# A helical minibinder against a bacterial EthD domain

The binder covered a largely charged surface of a bacterial EthD domain-containing protein, where two helical stretches and a loop displayed a few hydrophobic side chains among acidic and basic ones. Nothing was measured: all structures and binding outcomes were computational predictions.

Target sequence: MVKLIAFLKRKPDMTMEEFKQRWVYEHTKLSSQLPGLKGYRINIALPEQENDQPPIYDGTAELWWDSLEAMQASFASQIGKDAGADADLFADVRIHLYTEEYNIVPGPGEPPVITRS

Starting binder, 74 residues: SEAVREALEVFAKAERIARYYDPEVAARVLEYARRKALRILRESGVGNEELVEYFDESFRERARRVVAELRASQ

Backbone model:
Amino acid sequence: MVKLIAFLKRKPDMTMEEFKQRWVYEHTKLSSQLPGLKGYRINIALPEQENDQPPIYDGTAELWWDSLEAMQASFASQIGKDAGADADLFADVRIHLYTEEYNIVPGPGEPPVITRS
Amino acid sequence: SEAVREALEVFAKAERIARYYDPEVAARVLEYARRKALRILRESGVGNEELVEYFDESFRERARRVVAELRASQ
């Protein structure tokens, strides 16, 4: 299983509330249909950051697929292309990090599991 | 020009994307696309304000048509 972490910054003329509305509540109606998707989470940056600095990114998305191949096929699909084009309307920066996830302590509401690297 | 082609392409893609959503969300998608397309035109230096207004009217009319079609299909 692979996990994509996407780092986003909103368009300069967009408020954080507009960005959150477009991304979390609207875009996800399309992006949740990505083929082969096994999990999907969005994190919105808190205004409180270390040293009273503004957040570096406005949020992250976490998306899971069974394999890197499945993820790449998902993005190459028509839904994948349309989801990317939609994101370009509200995000100024989208940086993708492909990861091999290690679950050290299960997240809230997850069964107790220790994942080996 | 390249800027006009790019602006038209941005809006045309948004018209396809808007159809994934209900009418209220579709209107917002098209509004953001219209703003982006107009920014491309203004930053390019290609046209005067009359040209920008012509495209703005065109984009608004196309947006209204898409939203009306989506409402009719509910």

The binder's helix 1 lay against target L30, D82, A85 and D86. The loop after it met target E26, H27, K29, L30 and D86, and helix 2 ran past target E26, R22, M14 and L89 toward K11.

## The binder's loop and its flanks

Design 1 combined Y21I in the loop with R28V in helix 2. Binder Y21 had rested against target E26, H27, K29 and L30 and hydrogen-bonded to D86, while binder R28 had formed a salt bridge with target E26. With both applied, binding was expected to weaken greatly from the start. The binder could not be placed reliably, so the loss of these contacts was only a plausible cause.

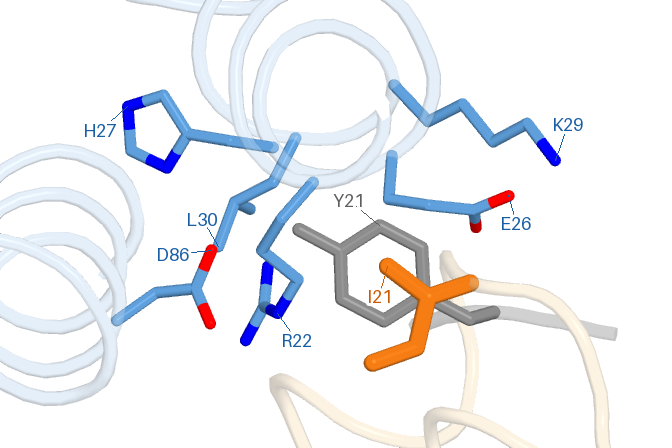
Y21I beside target E26, H27, K29, L30 and D86, with the old side chain gray, the new one orange and target residues blue. Throughout, dashed lines are the polar contacts of just the one model drawn; the text goes by what most predictions agree on, which may be fewer bonds.

Design 2 carried R16N, Y21W and Y32T. Besides the loop tyrosine, it replaced R16 in helix 1, salt-bridged to target D82, and Y32 in helix 2, which touched target M14 and R22. Predicted association seemed to deteriorate relative to the start. No dependable complex emerged, and the three effects could not be separated.

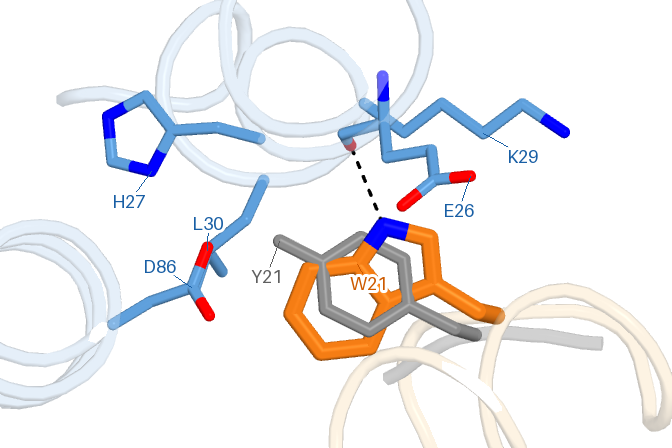
Y21W among target E26, H27, K29, L30 and D86.

Design 3 introduced V10I and Y20Q in helix 1 and A33E in helix 2. V10 had no lasting contact, Y20 touched target L30 and hydrogen-bonded to D82, and A33 touched target L89. Computationally, it bound less favorably than the starting design. Q20 kept target L30 but lost D82, and E33 stayed against target L89. Despite some new packing elsewhere, binder R16 lost its salt bridge and Y32 left target M14. A looser hold on target D82 may have contributed.

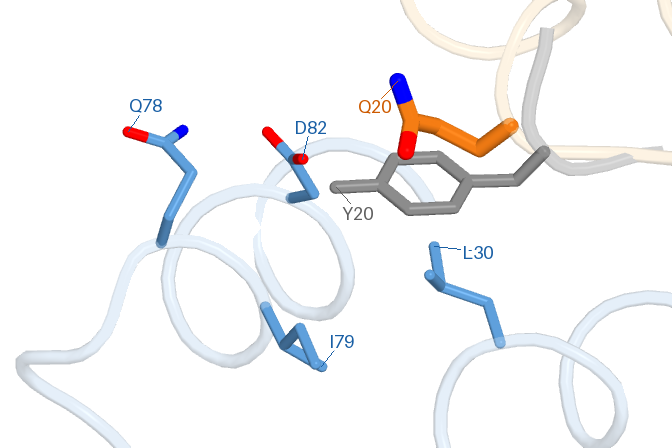
Y20Q near target L30, Q78, I79 and D82.

Design 4 made one loop substitution, D22W, where the aspartate had paired with target K29. This binder was predicted to stick worse than the start, and its placement was uncertain. A bulky neutral ring was probably a poor replacement for a charge complementing the lysine.

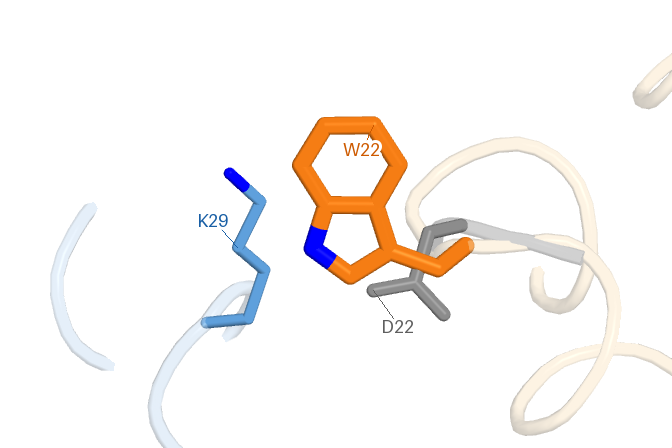
D22W next to target K29.

Design 5 applied Y21I alone, at the tyrosine spanning target E26, H27, K29, L30 and D86. The prediction left the starting design as by far the better binder. No reliable bound arrangement was found. Short, branched isoleucine has neither a broad ring nor a hydroxyl, and probably could not connect the two target helices.

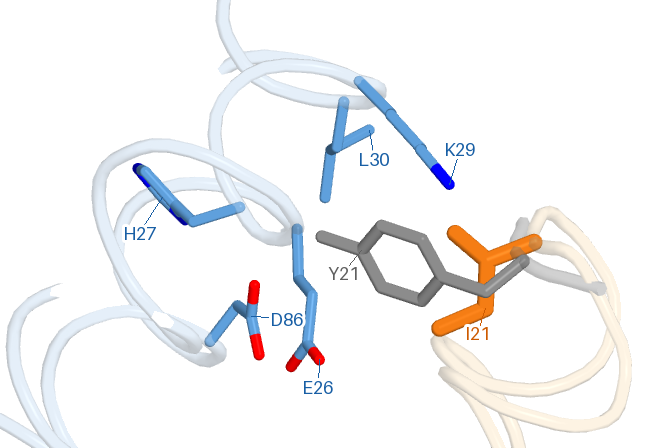
Y21I laid onto the earlier design's pose, with target E26, H27, K29, L30 and D86.

Design 6 paired Y21I with Y32F, which removed the hydroxyl from the ring touching target M14 and R22. With these applied, binding was expected to weaken sharply against the start. The complex was again unresolved. Because Y21I alone had produced a large loss, this said little about Y32F.

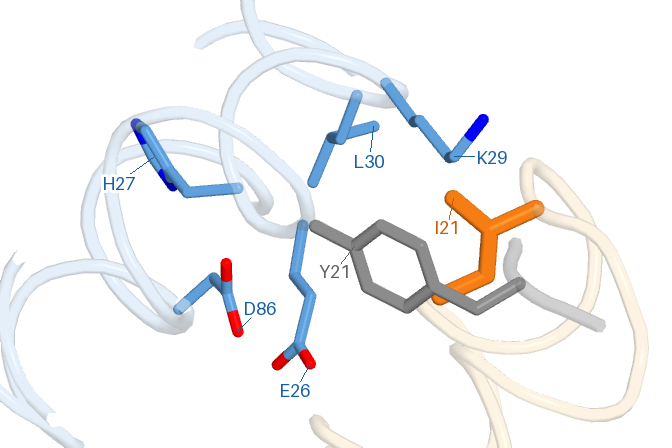
Y21I facing target E26, H27, K29, L30 and D86.

## Along the binder's first two helices

Design 7 made E9R and K13T in helix 1, where neither old residue had steady contact with the target. Modelled association seemed to improve, and this became the best design so far. R9 made no lasting contact, T13 only grazed target A85, and binder A33 lost its contact with target L89. These changes did not explain the gain.

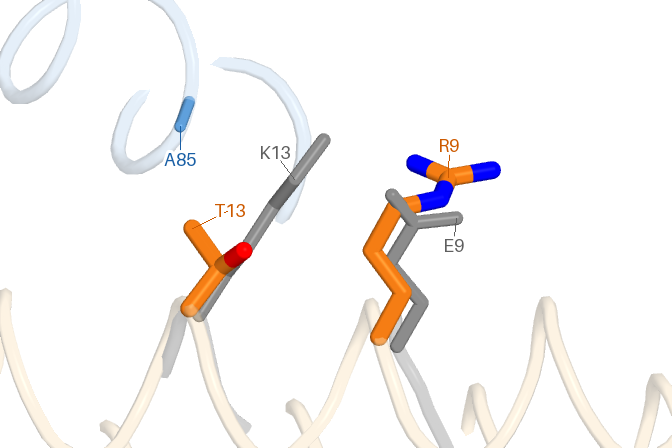
K13T and E9R, with target A85.

Design 8 added Y32F, K36E and R39Q in helix 2. Y32 had touched target M14 and R22, K36 had brushed target D88 and L89, and R39 had sat near the like charge of target K11. Computationally, it bound more favorably than design 7, and all three substitutions were carried forward. F32 contacted target M14, E18 and R22, E36 formed a salt bridge with target K11, and Q39 had no steady partner. Better charge matching near that lysine or better ring packing could have helped, but neither was isolated.

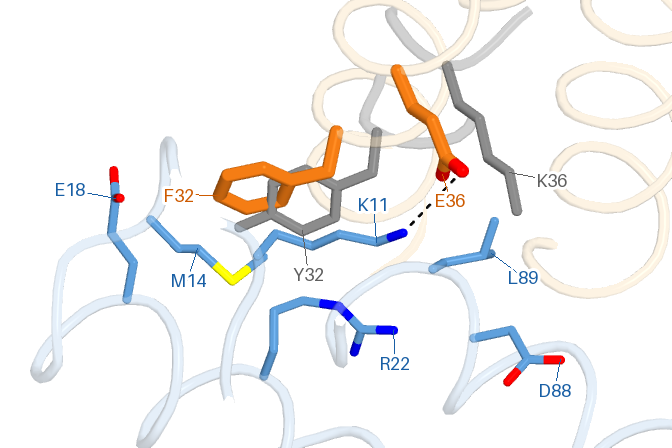
Y32F and K36E among target K11, M14, E18, R22, D88 and L89.

Design 9 combined R16E, Y21R and E36D. R16 and E36 had paired with target D82 and K11, respectively, and Y21 had bridged the target helices. It was predicted to stick far worse than design 8, and gave no trustworthy pose. Losing the tyrosine and putting an acid near target D82 were both plausible causes.

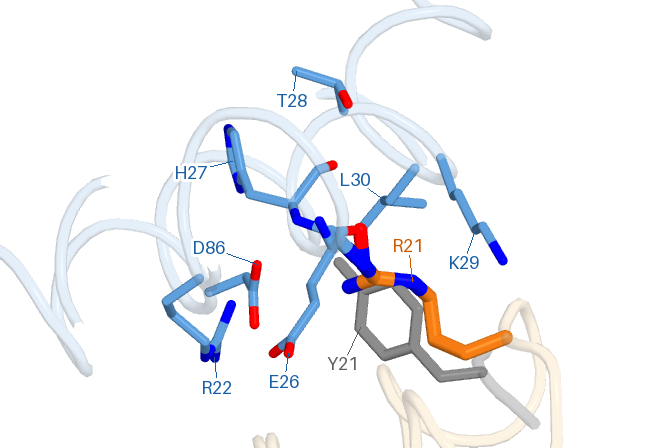
Y21R near target E26, H27, K29, L30 and D86.

Design 10 made V29R and F32I in helix 2. V29 had lightly touched target R22, D86 and L89, while F32 covered target M14, E18 and R22. In the prediction, design 8 remained much the better binder. R29 paired with target E26 but pressed against positively charged R22, and I32 had no steady contact. The binder shifted, with Y20 leaving target D82 and I17 leaving target A85 as other contacts formed. Crowding by the arginine, loss of the ring, or both may have displaced it.

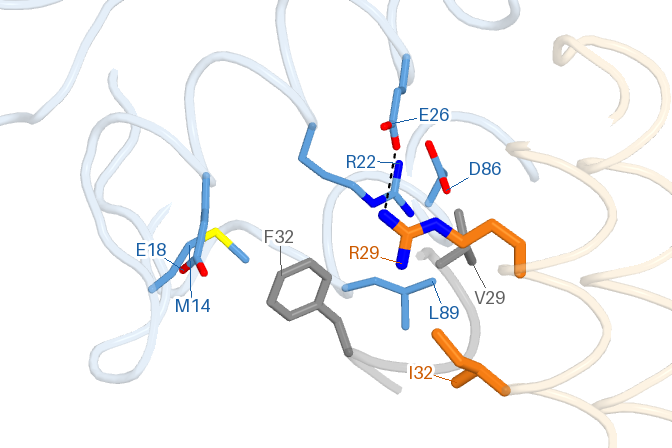
V29R and F32I with target M14, E18, R22, E26, D86 and L89.

## Helix 2 and the target's loop

Design 11 carried V25T, F32Y and E36V. V25 had touched target E26, F32 the patch around target M14, and E36 target K11. With these applied, predicted binding stayed about level with design 8, which was kept. T25 added a hydrogen bond to target K29, Y32 retained the ring's contacts, and V36 lay against target K11. Binder R35 engaged target D13 and E18, while I17 lost target A85 and Y21 lost target H27. Gains and losses may have cancelled.

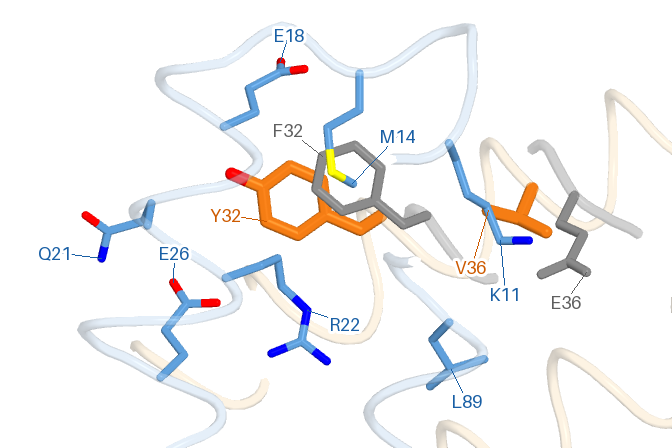
F32Y and E36V near target K11, M14, E18 and R22.

Design 12 made E36Y alone, replacing the salt-bridge partner of target K11. Computed association seemed to improve over design 8, making this the best design so far. Y36 rested against the lysine, and binder R35 gained a salt bridge with target E18. Lysine has a long hydrocarbon stem, and covering it with a ring may have been worth more than an exposed charge pair.

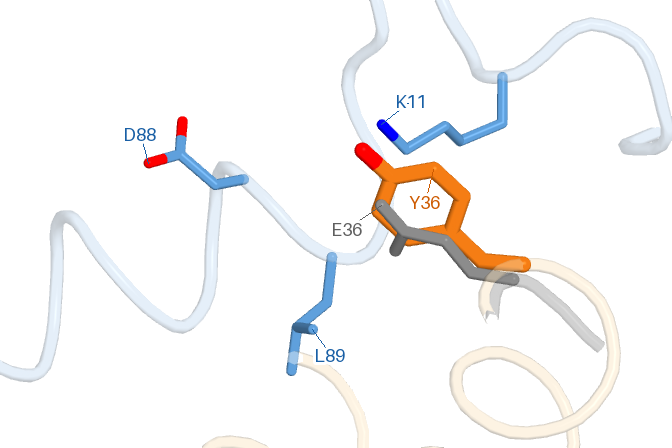
E36Y beside target K11, D88 and L89.

Design 13 tested R35M, where the arginine had formed salt bridges with target D13 and E18 and a hydrogen bond to the D13 backbone. Computationally, it bound less favorably than design 12. M35 found no steady partner, presumably because methionine supplies neither the charge nor the hydrogen-bond donors that suited this acidic patch.

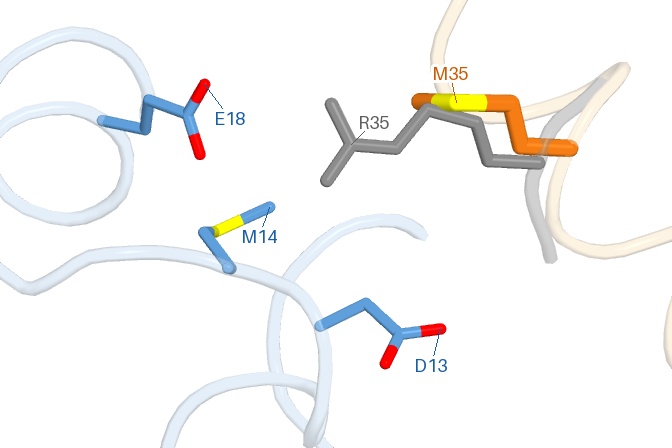
R35M with target D13, M14 and E18.

## Around target L89 and the neighboring charges

Design 14 made A14L in helix 1, where the alanine sat against target L89. This binder was predicted to stick far worse than design 12, and could not be positioned with confidence. The space probably admitted a methyl group but not a leucine side chain.

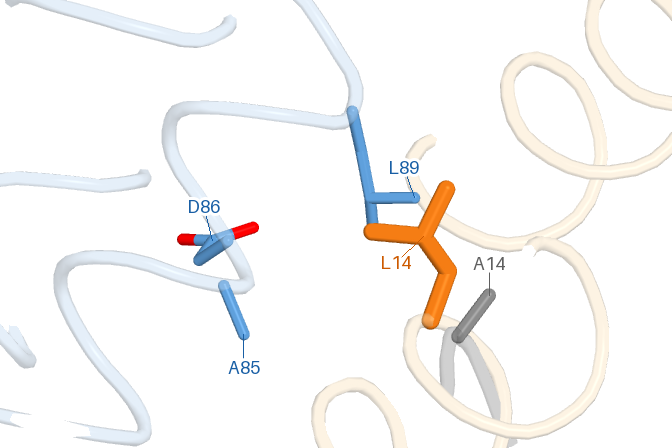
A14L laid onto the earlier design's pose, with target A85, D86 and L89.

Design 15 combined Q39R, restoring the original helix 2 residue, with E50D in helix 3. Neither old residue had a steady target contact. It was predicted to outperform design 12, and both substitutions were kept. R39 again lay near target K11, but now also touched P12 and formed a salt bridge with D13. Binder Y36 gained a hydrogen bond to target K11, while D50 made no lasting contact. In these altered surroundings, the arginine's new contacts may have outweighed repulsion, although E50D could also have contributed.

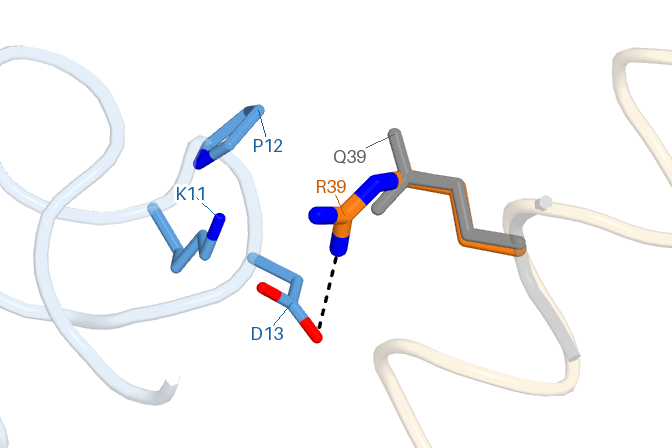
Q39R beside target K11, P12 and D13.

Design 16 made R28L and F32H in helix 2. R28 had lain against target E26 and paired with its charge, and F32 had covered target M14, E18 and R22. With both applied, binding was expected to weaken greatly relative to design 15. L28 only skimmed target E26, and H32 lost target R22. The missing salt bridge and the smaller, more polar ring were both possible reasons.

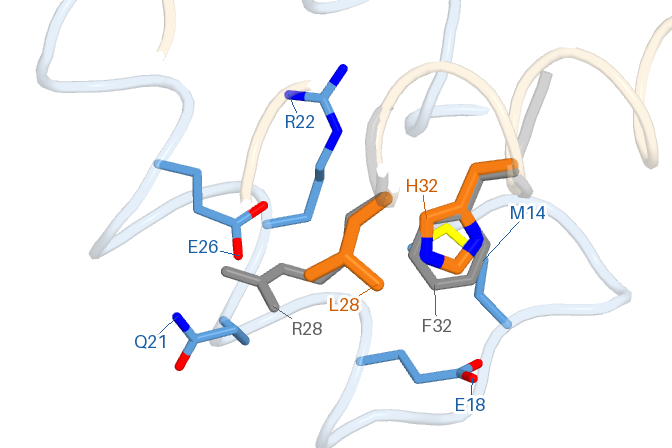
F32H and R28L among target M14, E18, R22 and E26.

Design 17 combined A14M, Y21F and F32R. A14 had touched target L89, Y21 had linked the target helices, and F32 had covered the patch around target M14. Predicted association seemed to deteriorate severely from design 15. Binder M14 touched target D86 and L89, while F21 kept only target E26 and K29 and lacked the hydrogen bond to D86. R32 reached target D13, M14 and the L89 backbone, but binder R35 lost its bridge to target E18, and Y36 lost target K11. Disruption at both the binder's loop and helix 2 probably outweighed the new contacts.

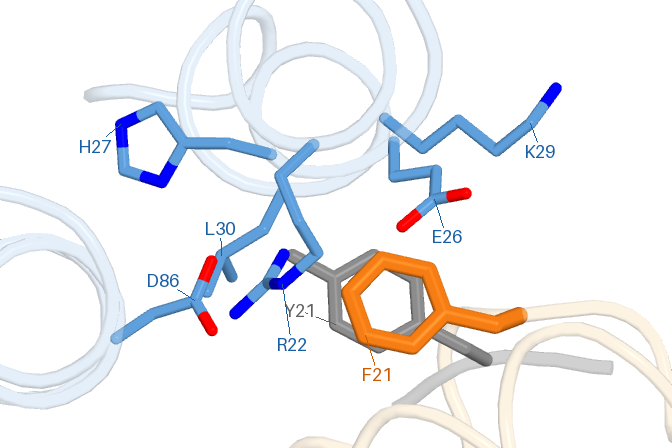
Y21F with target E26, H27, K29, L30 and D86.

## The whole interface

Design 15 was best overall, with a confidently modelled interface and far better predicted binding than the start. It carried E9R, K13T, Y32F, K36Y and E50D.

Final sequence: SEAVREALRVFATAERIARYYDPEVAARVLEFARRYALRILRESGVGNEDLVEYFDESFRERARRVVAELRASQ

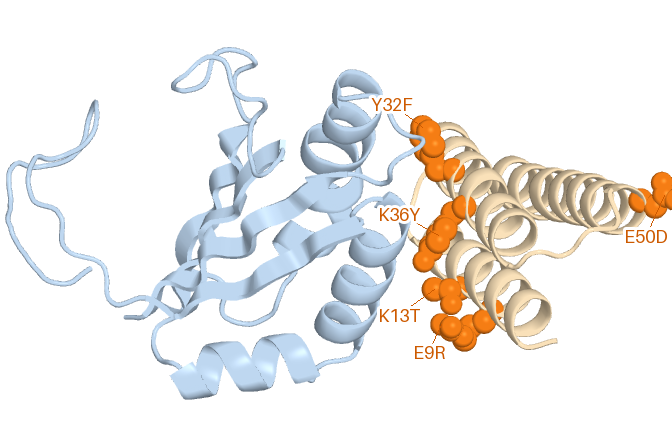
The final complex, with the target pale blue, the binder pale orange and side chains that differ from the start as orange spheres.

The predictions favored tyrosine at binder position 21, with its ring against one target helix and its hydroxyl reaching D86 on the other. Every design replacing it fared worse, though only isoleucine was tested alone. Nearby, the favored interface used Y20 against target L30 and D82, hydrophobic I17 against target A85 and L89, and a small alanine at 14. On helix 2, it had phenylalanine or tyrosine at 32 over target M14, E18 and R22, and tyrosine at 36 along target K11.

Around this packing, the predictions favored complementary charges: binder R16 with target D82, D22 with target K29, R28 with target E26, R35 with target E18, and R39 with target D13. Single substitutions supported D22 and R35 most directly. The predictions argued against removing those two charges or enlarging position 14 and, less certainly because other substitutions came with them, against arginine at 29 or giving up the six-membered ring at 32.